The target was a CcdB family protein from Pseudomonadota, a family known for toxins that poison DNA gyrase. The site examined was made up largely of loops, bordered by short stretches of helix and strand.

Target sequence: MPQYDVYANSDLRTRNLIPYLIDLQADFMDDLETRLVAPLVPSGRRETPLPRLHPVVEIEGKRHHIVMQEMAAVPRQALSGRPVANLSDRSYEITAAIDFLVTGI

Starting sequence of the 83-residue minibinder: SLRERILERARELKEEGYLYAADPEDFDPDFDNEEAIEVRPFRYRDENGDLQLAATVYFYDYDPETGEQLDLLGMIMLPLPLN

Backbone model:
């Protein structure tokens, strides 16, 4: 499972607000039973008040925020089906948000 | 309380248009319905090394017959000044 693959959220209870999840797990950890993900939320009319934590990306023609502080481990099976995108071309910005969350730098 | 401060600020940000929802025009969260609101505060250090407070506020559909939070309907993300 490539890092930065974006999947449609399969959870019916949350997918109306959180249509996508991004896989943040490094490729060498592909044997784990879980994946570290962050939610993608459609952008509202205004920019996030926390822009360093919430990179803006375009998924299927619409702007979304990656809500990095809400990252969580999910079972591998929650990331089923084909990914809809891969954001490796935004890896610097995504990694900077993770570093900011984890280290404060 | 910290929860009350967070919800007060979230109310202001909702009025400023910061509510994330599938259909923001059809969703008006009831801030008095405590069973339907989850508040997740967190801290981070800014670029100056100073601790900052922030929060994510989630709004759920709530089933009063089961007492269960159901679908996630909306969200507000906010910074809070310390002091």
């Amino acid at each position: 499972m490539p890092q930065y693959d974006v999947y449609a959220n399969s959870d019916l209870r949350t997918r109306n607000l959180i249509p996508y999840l991004i896989d943040l797990q490094a490729d060498f950890m592909d044997d784990l039973e879980t994946r570290l993900v962050a939610p993608l939320v459609p952008s509202g009319r205004r920019e996030t008040p926390l822009p360093r934590l919430h990179p803006v990306v375009e998924i299927e023609g619409k702007r979304h925020h990656i809500v990095m502080q809400e990252m969580a481990a999910v079972p591998r099976q929650a990331l089923s089906g084909r990914p809809v995108a891969n954001l490796s071309d935004r890896s610097y910005e995504i990694t900077a948000a993770i570093d900011f969350l984890v280290t404060g730098i | 309380s910290l929860r009350e401060r967070i919800l007060e600020r979230a109310r202001e940000l909702k009025e400023e248009g910061y509510l994330y929802a599938a259909d923001p025009e059809d969703f008006d969260p009831d801030f008095d319905n405590e069973e339907a609101i989850e508040v997740r505060p967190f801290r981070y250090r800014d670029e100056n090394g100073d601790l900052q407070l922030a929060a994510t506020v989630y709004f759920y559909d709530y089933d009063p017959e089961t007492g269960e939070q159901l679908d996630l309907l909306g969200m507000i993300m906010l910074p809070l000044p310390l002091n």

All structures and binding effects described here came from prediction rather than measurement. Each design was made from the running best and compared with it, and all mutations were in the binder.

## Design 1: Y20D/R43E/Q69R

These mutations fell in a loop and two strands of the starting binder, which could not be placed reliably on the target. When they were modeled, the complex was greatly stabilized, and this design became the running best. Asp20 lay against target Val41 and Ser43 and hydrogen-bonded to His65 and the Gly44 backbone. Binder Glu43 grazed target Leu101, while binder Arg69 made a backbone hydrogen bond to target Arg13. The bonds at Asp20 plausibly helped, but no mutation was tested alone.

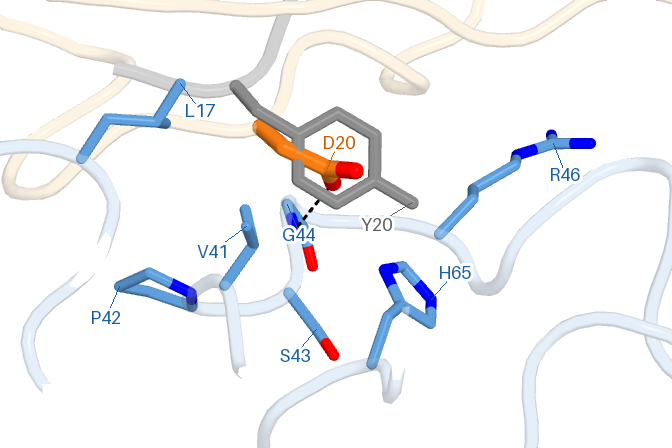
Y20D near target Val41, Ser43, Gly44 and His65, with the old side chain gray, the new one orange and target residues blue. These views use one predicted model apiece and draw its polar contacts as dashes; the description keeps to bonds found in a majority of the models.

## Design 2: L19F

Binder Leu19, in a loop, only brushed target Gly44. Predicted binding of the L19F variant was much weaker than that of the running best. Phe19 found no lasting partner, and binder Gly17 lost its backbone hydrogen bonds to target Arg45 and Arg46, suggesting that the ring disturbed the loop.

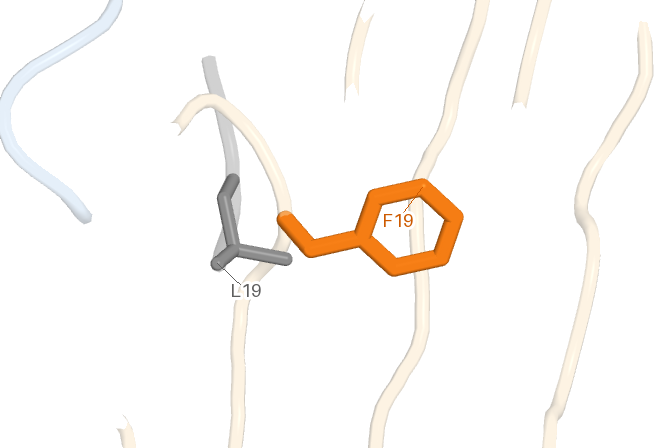
L19F, with no target residue near enough to be drawn.

## Design 3: L70N

Binder Leu70 made a backbone hydrogen bond to target Arg13. With L70N, the modeled complex seemed about as tightly bound, and the running best was retained. Asn70 only grazed Arg13, and binder Asp71 lost its salt bridge to that arginine. New contacts from binder Phe42 and Tyr44 to target Leu101 may have compensated.

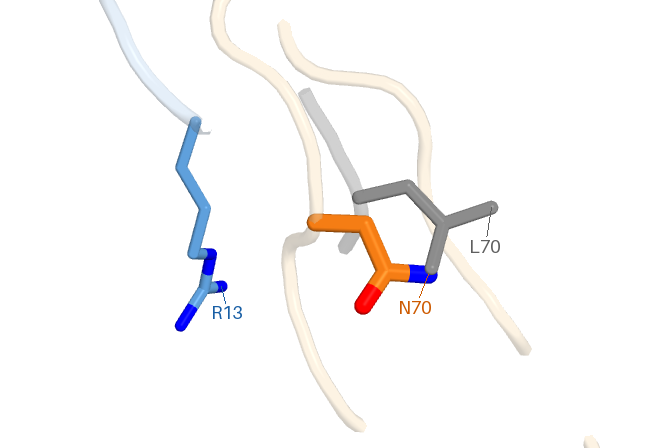
L70N beside target Arg13.

## Design 4: L19P/Y44M/E47S

Binder Tyr44 rested on target Leu50 and Phe100, while Leu19 lightly touched target Gly44, and binder Glu47 brushed target Arg52 and Phe100. When the three mutations were modeled, the complex was severely destabilized. No reliable placement emerged. A proline-constrained loop, a lost ring or a lost charge could each have contributed.

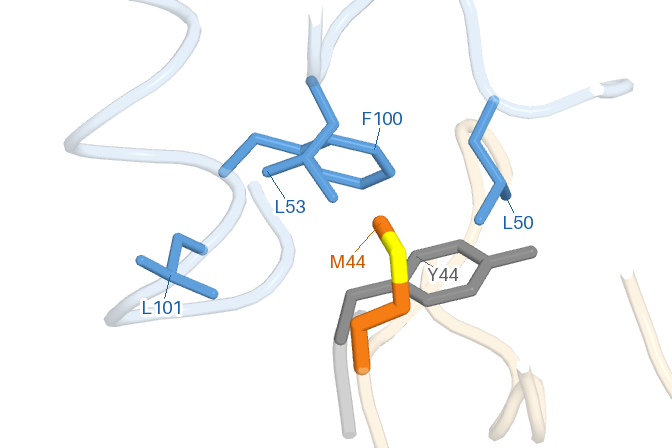
Y44M among target Leu50, Leu53, Phe100 and Leu101.

## Design 5: R40Q/M77F

Binder Arg40 formed a salt bridge with target Glu70, and Met77 lay against target His54, His65 and Val67. Computed binding of the R40Q/M77F variant was far weaker, and its position on the target was uncertain. Glutamine could not supply the charge pairing, and phenylalanine may have crowded the histidines, but these effects were not separated.

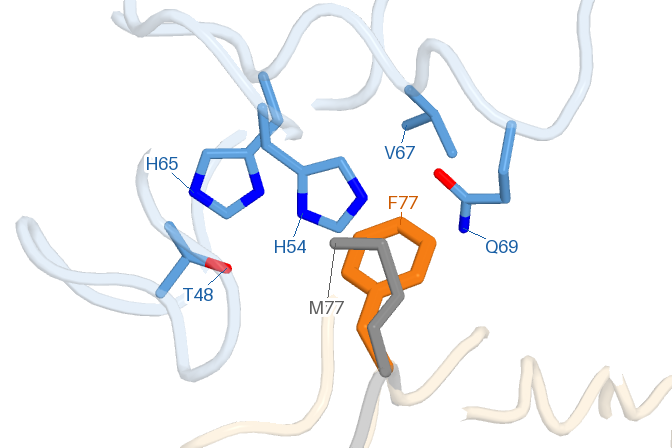
M77F near target His54, His65 and Val67.

## Design 6: G17D/T56R/L72W

Binder Gly17 bonded backbone to backbone with target Arg45 and Arg46, and Thr56 hydrogen-bonded to target Gln69. Binder Leu72 bonded to the target's Arg13 backbone and rested on Thr14 and Leu17. With G17D/T56R/L72W, the predicted complex seemed far more loosely bound. It had no dependable arrangement, perhaps because all three replacements added bulk at close contacts.

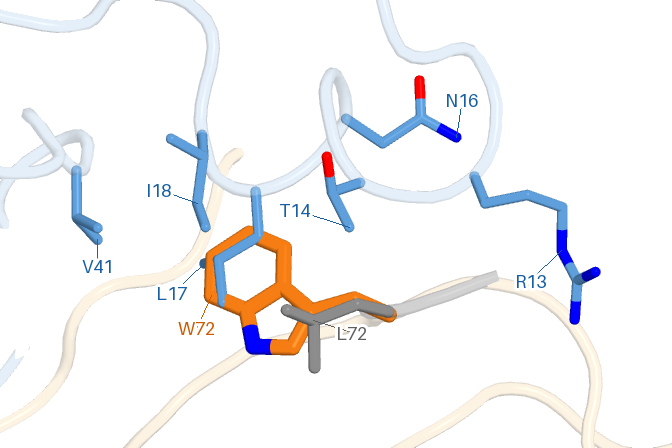
L72W overlaid on the earlier design's pose, near target Arg13, Thr14 and Leu17.

## Design 7: Y18I

Binder Tyr18 lay along the target loop from Arg46 to Pro49. When Y18I was modeled, the complex was strongly destabilized. Ile18 just reached target Arg46, and binder Gly17 and Asp20 lost their hydrogen bonds to the target backbone. The broad ring probably held the two loops together in a way that a shorter, branched side chain could not.

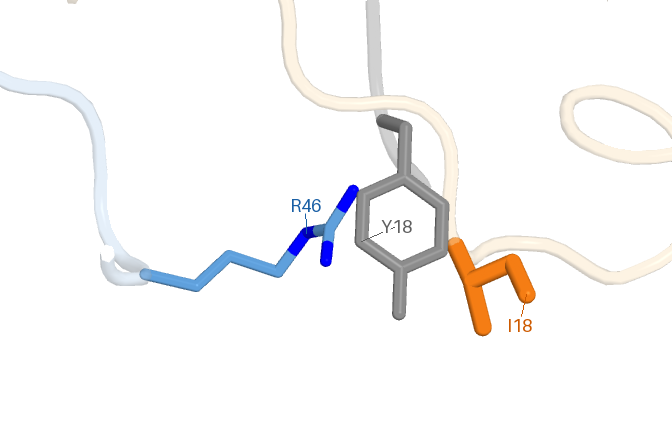
Y18I beside target Arg46, with the old binder overlaid on the new pose.

## Design 8: Y58L/M77D

Binder Tyr58 lay against target Leu17 and Glu70 and hydrogen-bonded to the latter, while Met77 contacted target His54, His65 and Val67. The Y58L/M77D variant was predicted to bind much more weakly, and could not be positioned with confidence. Leucine lacked the tyrosine's ring and hydroxyl, and aspartate put a charge in place of a nonpolar chain. This design alone could not distinguish the two.

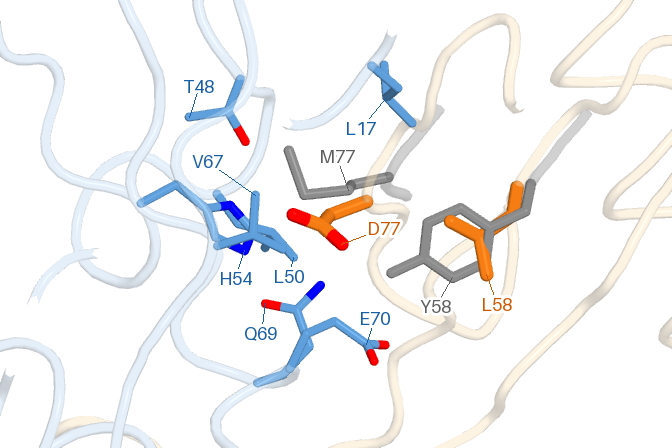
Y58L/M77D overlaid on the earlier design's pose, near target Leu17, His54, Val67 and Glu70.

## Design 9: Y58N

Here binder Tyr58, which spanned target Leu17 and Glu70, was mutated alone. With Y58N, the modeled complex seemed more loosely bound. Asn58 kept no steady contact, and the salt bridge from binder Asp71 to target Arg13 disappeared, although binder Thr56 gained a hydrogen bond to Glu70. Tyrosine's reach and its combination of ring and hydroxyl appeared to matter.

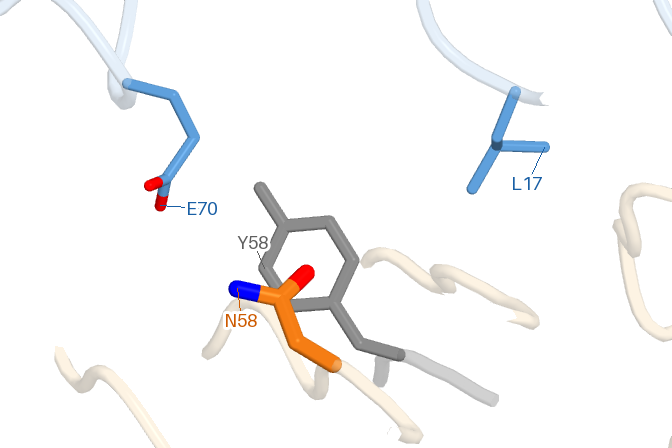
Y58N near target Leu17 and Glu70.

## Design 10: A54G/M77D

Binder Ala54 grazed target Leu50, and Met77 rested on target His54, His65 and Val67. When A54G/M77D was modeled, the complex was stabilized, and both mutations were carried forward. Gly54 made no persistent contact, whereas Asp77 stayed against target His54 and hydrogen-bonded to Gln69. Binder Arg40 and Thr56 also settled against target Glu70. Aspartate may have suited its polar neighbors, though neither mutation was isolated. Its acceptance here pointed to Y58L as the likelier liability in design 8.

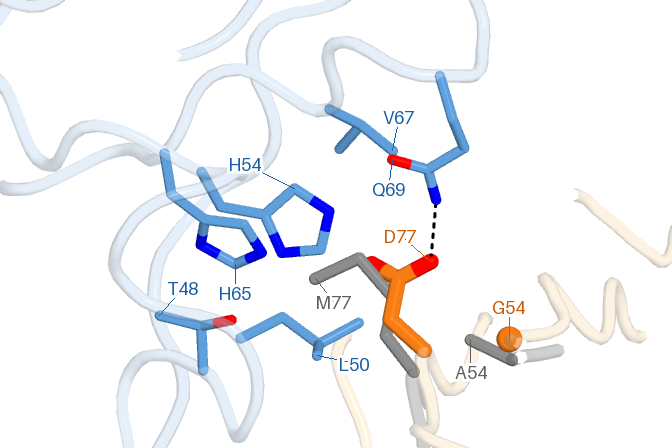
A54G/M77D near target Leu50, His54, His65 and Gln69.

## Design 11: D20T/D77L

Binder Asp20 touched target Val41 and hydrogen-bonded to His65, while Asp77 touched target His54 and hydrogen-bonded to Gln69. Expected binding of the D20T/D77L variant fell far below that of the running best. Thr20 met target Val41 and Pro42, and Leu77 met His54 and Val67, but both hydrogen bonds were gone. Backbone bonds to target Arg46 and Phe100 were also lost. Nonpolar contact apparently did not make up for removing the two aspartates together.

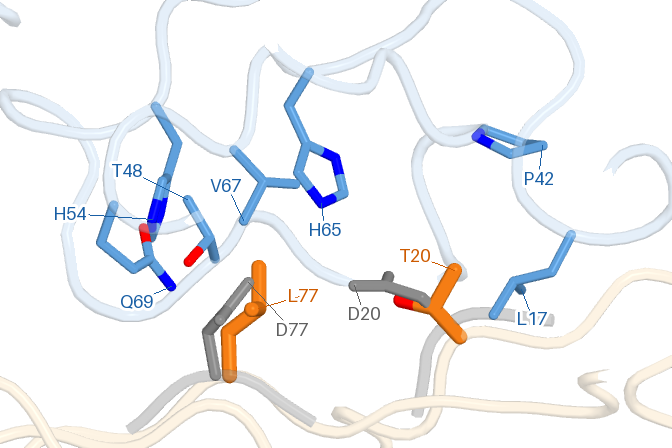
D20T/D77L near target Pro42, His54, His65, Val67 and Gln69.

## Design 12: L78V

Binder Leu78, in a strand, made only glancing contact with target Pro49 and Leu50. With L78V, the predicted complex seemed more tightly bound, and this design became the running best. Val78 had no steady target contact, but binder Thr56 gained a hydrogen bond to target Glu70. Valine favors strands and may have helped the sheet settle, although the contacts did not establish a cause.

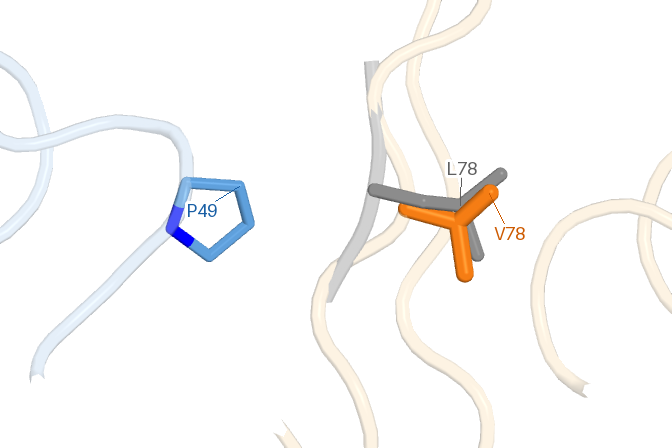
L78V beside target Pro49.

## Design 13: A21W

Binder Ala21 lightly touched target Leu17 and Pro42. When A21W was modeled, the complex was heavily destabilized. Trp21 merely skimmed Leu17, and binder Tyr58 lost its contact with that leucine. The large ring probably disrupted existing packing without adding any of its own.

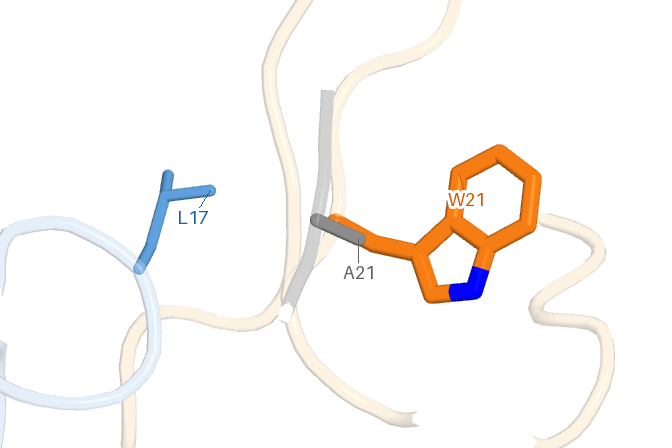
A21W beside target Leu17.

## Design 14: L19F/E25P/P79S

Binder Leu19 brushed target Gly44, Glu25 formed a salt bridge with target Arg45, and Pro79 rested on target Pro49 and Leu50. Predicted binding of the triple variant was far weaker, with no trustworthy placement. L19F had already been costly alone, so the effects of removing the charge and the proline ring remained unresolved.

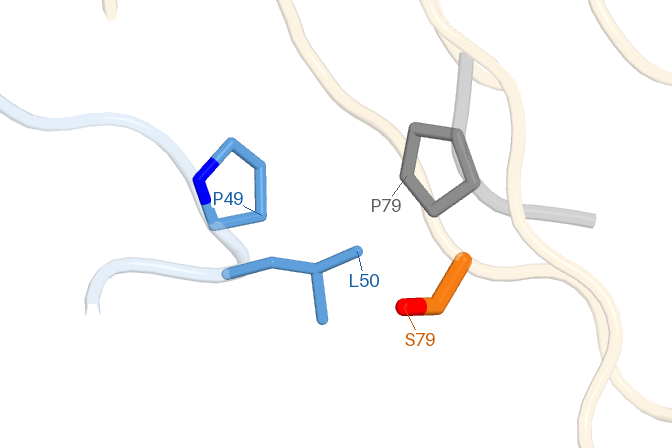
P79S near target Pro49 and Leu50.

## Design 15: M75F

Binder Met75 sat against target Leu17, Val41 and Val67. With M75F, the modeled complex seemed much more loosely bound. Phe75 touched the same residues, but binder Asp20 lost its hold on target Val41 and Gly44, and binder Gly17 its bond to target Arg46. The rigid ring may have displaced the neighboring loop where flexible methionine had fitted.

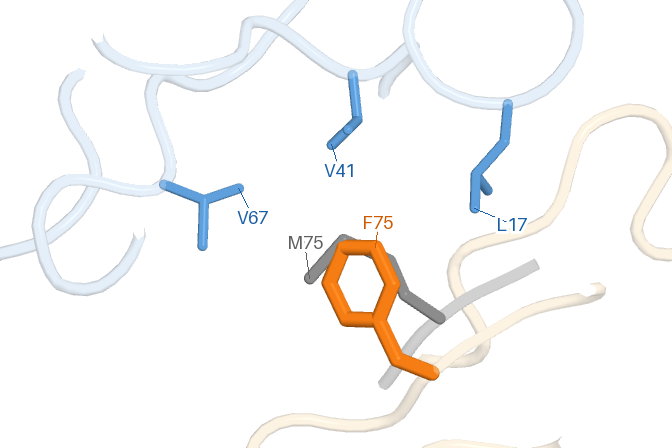
M75F among target Leu17, Val41 and Val67.

## Design 16: E16N/L70F/L73S

Binder Glu16, Leu70 and Leu73 made only slight contact with target Arg46, Arg13 and Leu17, respectively. When these mutations were modeled, the complex was essentially unaffected, and none was kept. Asn16 gained a backbone hydrogen bond to Arg46, Phe70 and Ser73 remained marginal, and binder Asp71 lost contact with Arg13. These positions appeared tolerant, although opposing effects could have canceled.

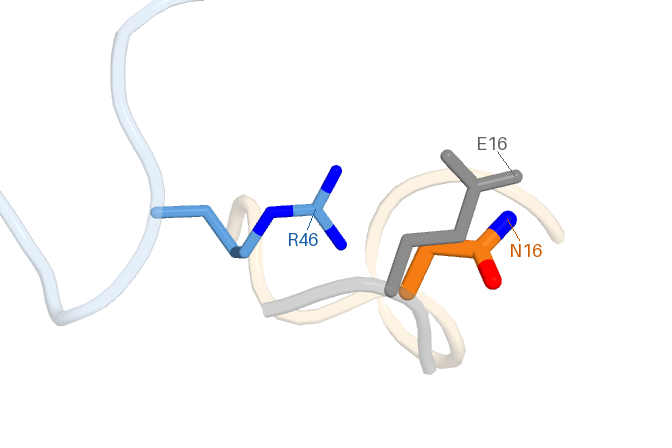
E16N beside target Arg46.

## Design 17: F42V

Binder Phe42 lay against target Leu53 and Gln69. Computed binding of the F42V variant was much weaker than that of the running best. Val42 only grazed Gln69. Binder Arg45 lost its backbone bond to target Phe100, and binder Glu47 its salt bridge to target Arg52, suggesting that the ring had anchored this edge of the interface.

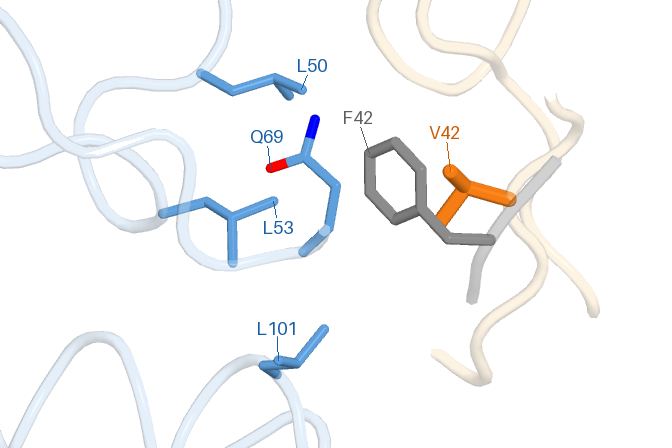
F42V near target Leu50, Leu53, Gln69 and Leu101.

## The final design and the target's preferences

Design 12 was the best overall, carrying Y20D/R43E/A54G/Q69R/M77D/L78V. It had a confidently modeled interface and was predicted to bind far better than the starting binder.

Final sequence: SLRERILERARELKEEGYLDAADPEDFDPDFDNEEAIEVRPFEYRDENGDLQLGATVYFYDYDPETGERLDLLGMIDVPLPLN

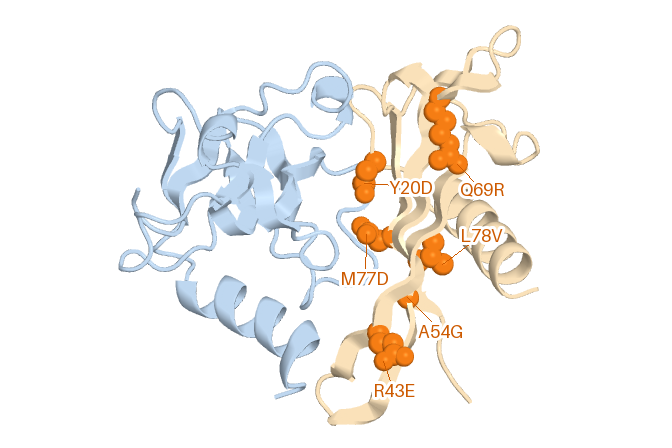
The final complex, with the target pale blue, the binder pale orange and side chains differing from the start shown as orange spheres.

The predictions favored aromatic binder residues at three positions: Tyr18 along the target's Arg46 to Pro49 loop, Phe42 against Leu53 and Gln69, and Tyr58 across Leu17 and Glu70. They also favored flexible Met75 on target Leu17, Val41 and Val67.

Other contacts were supported less directly, since their residues were only mutated in combination. Binder Asp20 and Asp77 supplied hydrogen bonds around target His65 and Gln69. Binder Glu25, Arg40 and Glu47 paired with target Arg45, Glu70 and Arg52, respectively, and Thr56 bonded to Gln69 and Glu70. Binder Gly17, Arg45 and Leu72 bonded to the target backbone, while Tyr44 and Pro79 covered target Leu50.

Overall, the predictions favored preserving this polar network and the rings that flanked it. They disfavored replacing the aromatics at binder positions 18, 42 and 58 with smaller side chains, removing both aspartates, or introducing bulky rings at positions 19, 21 and 75.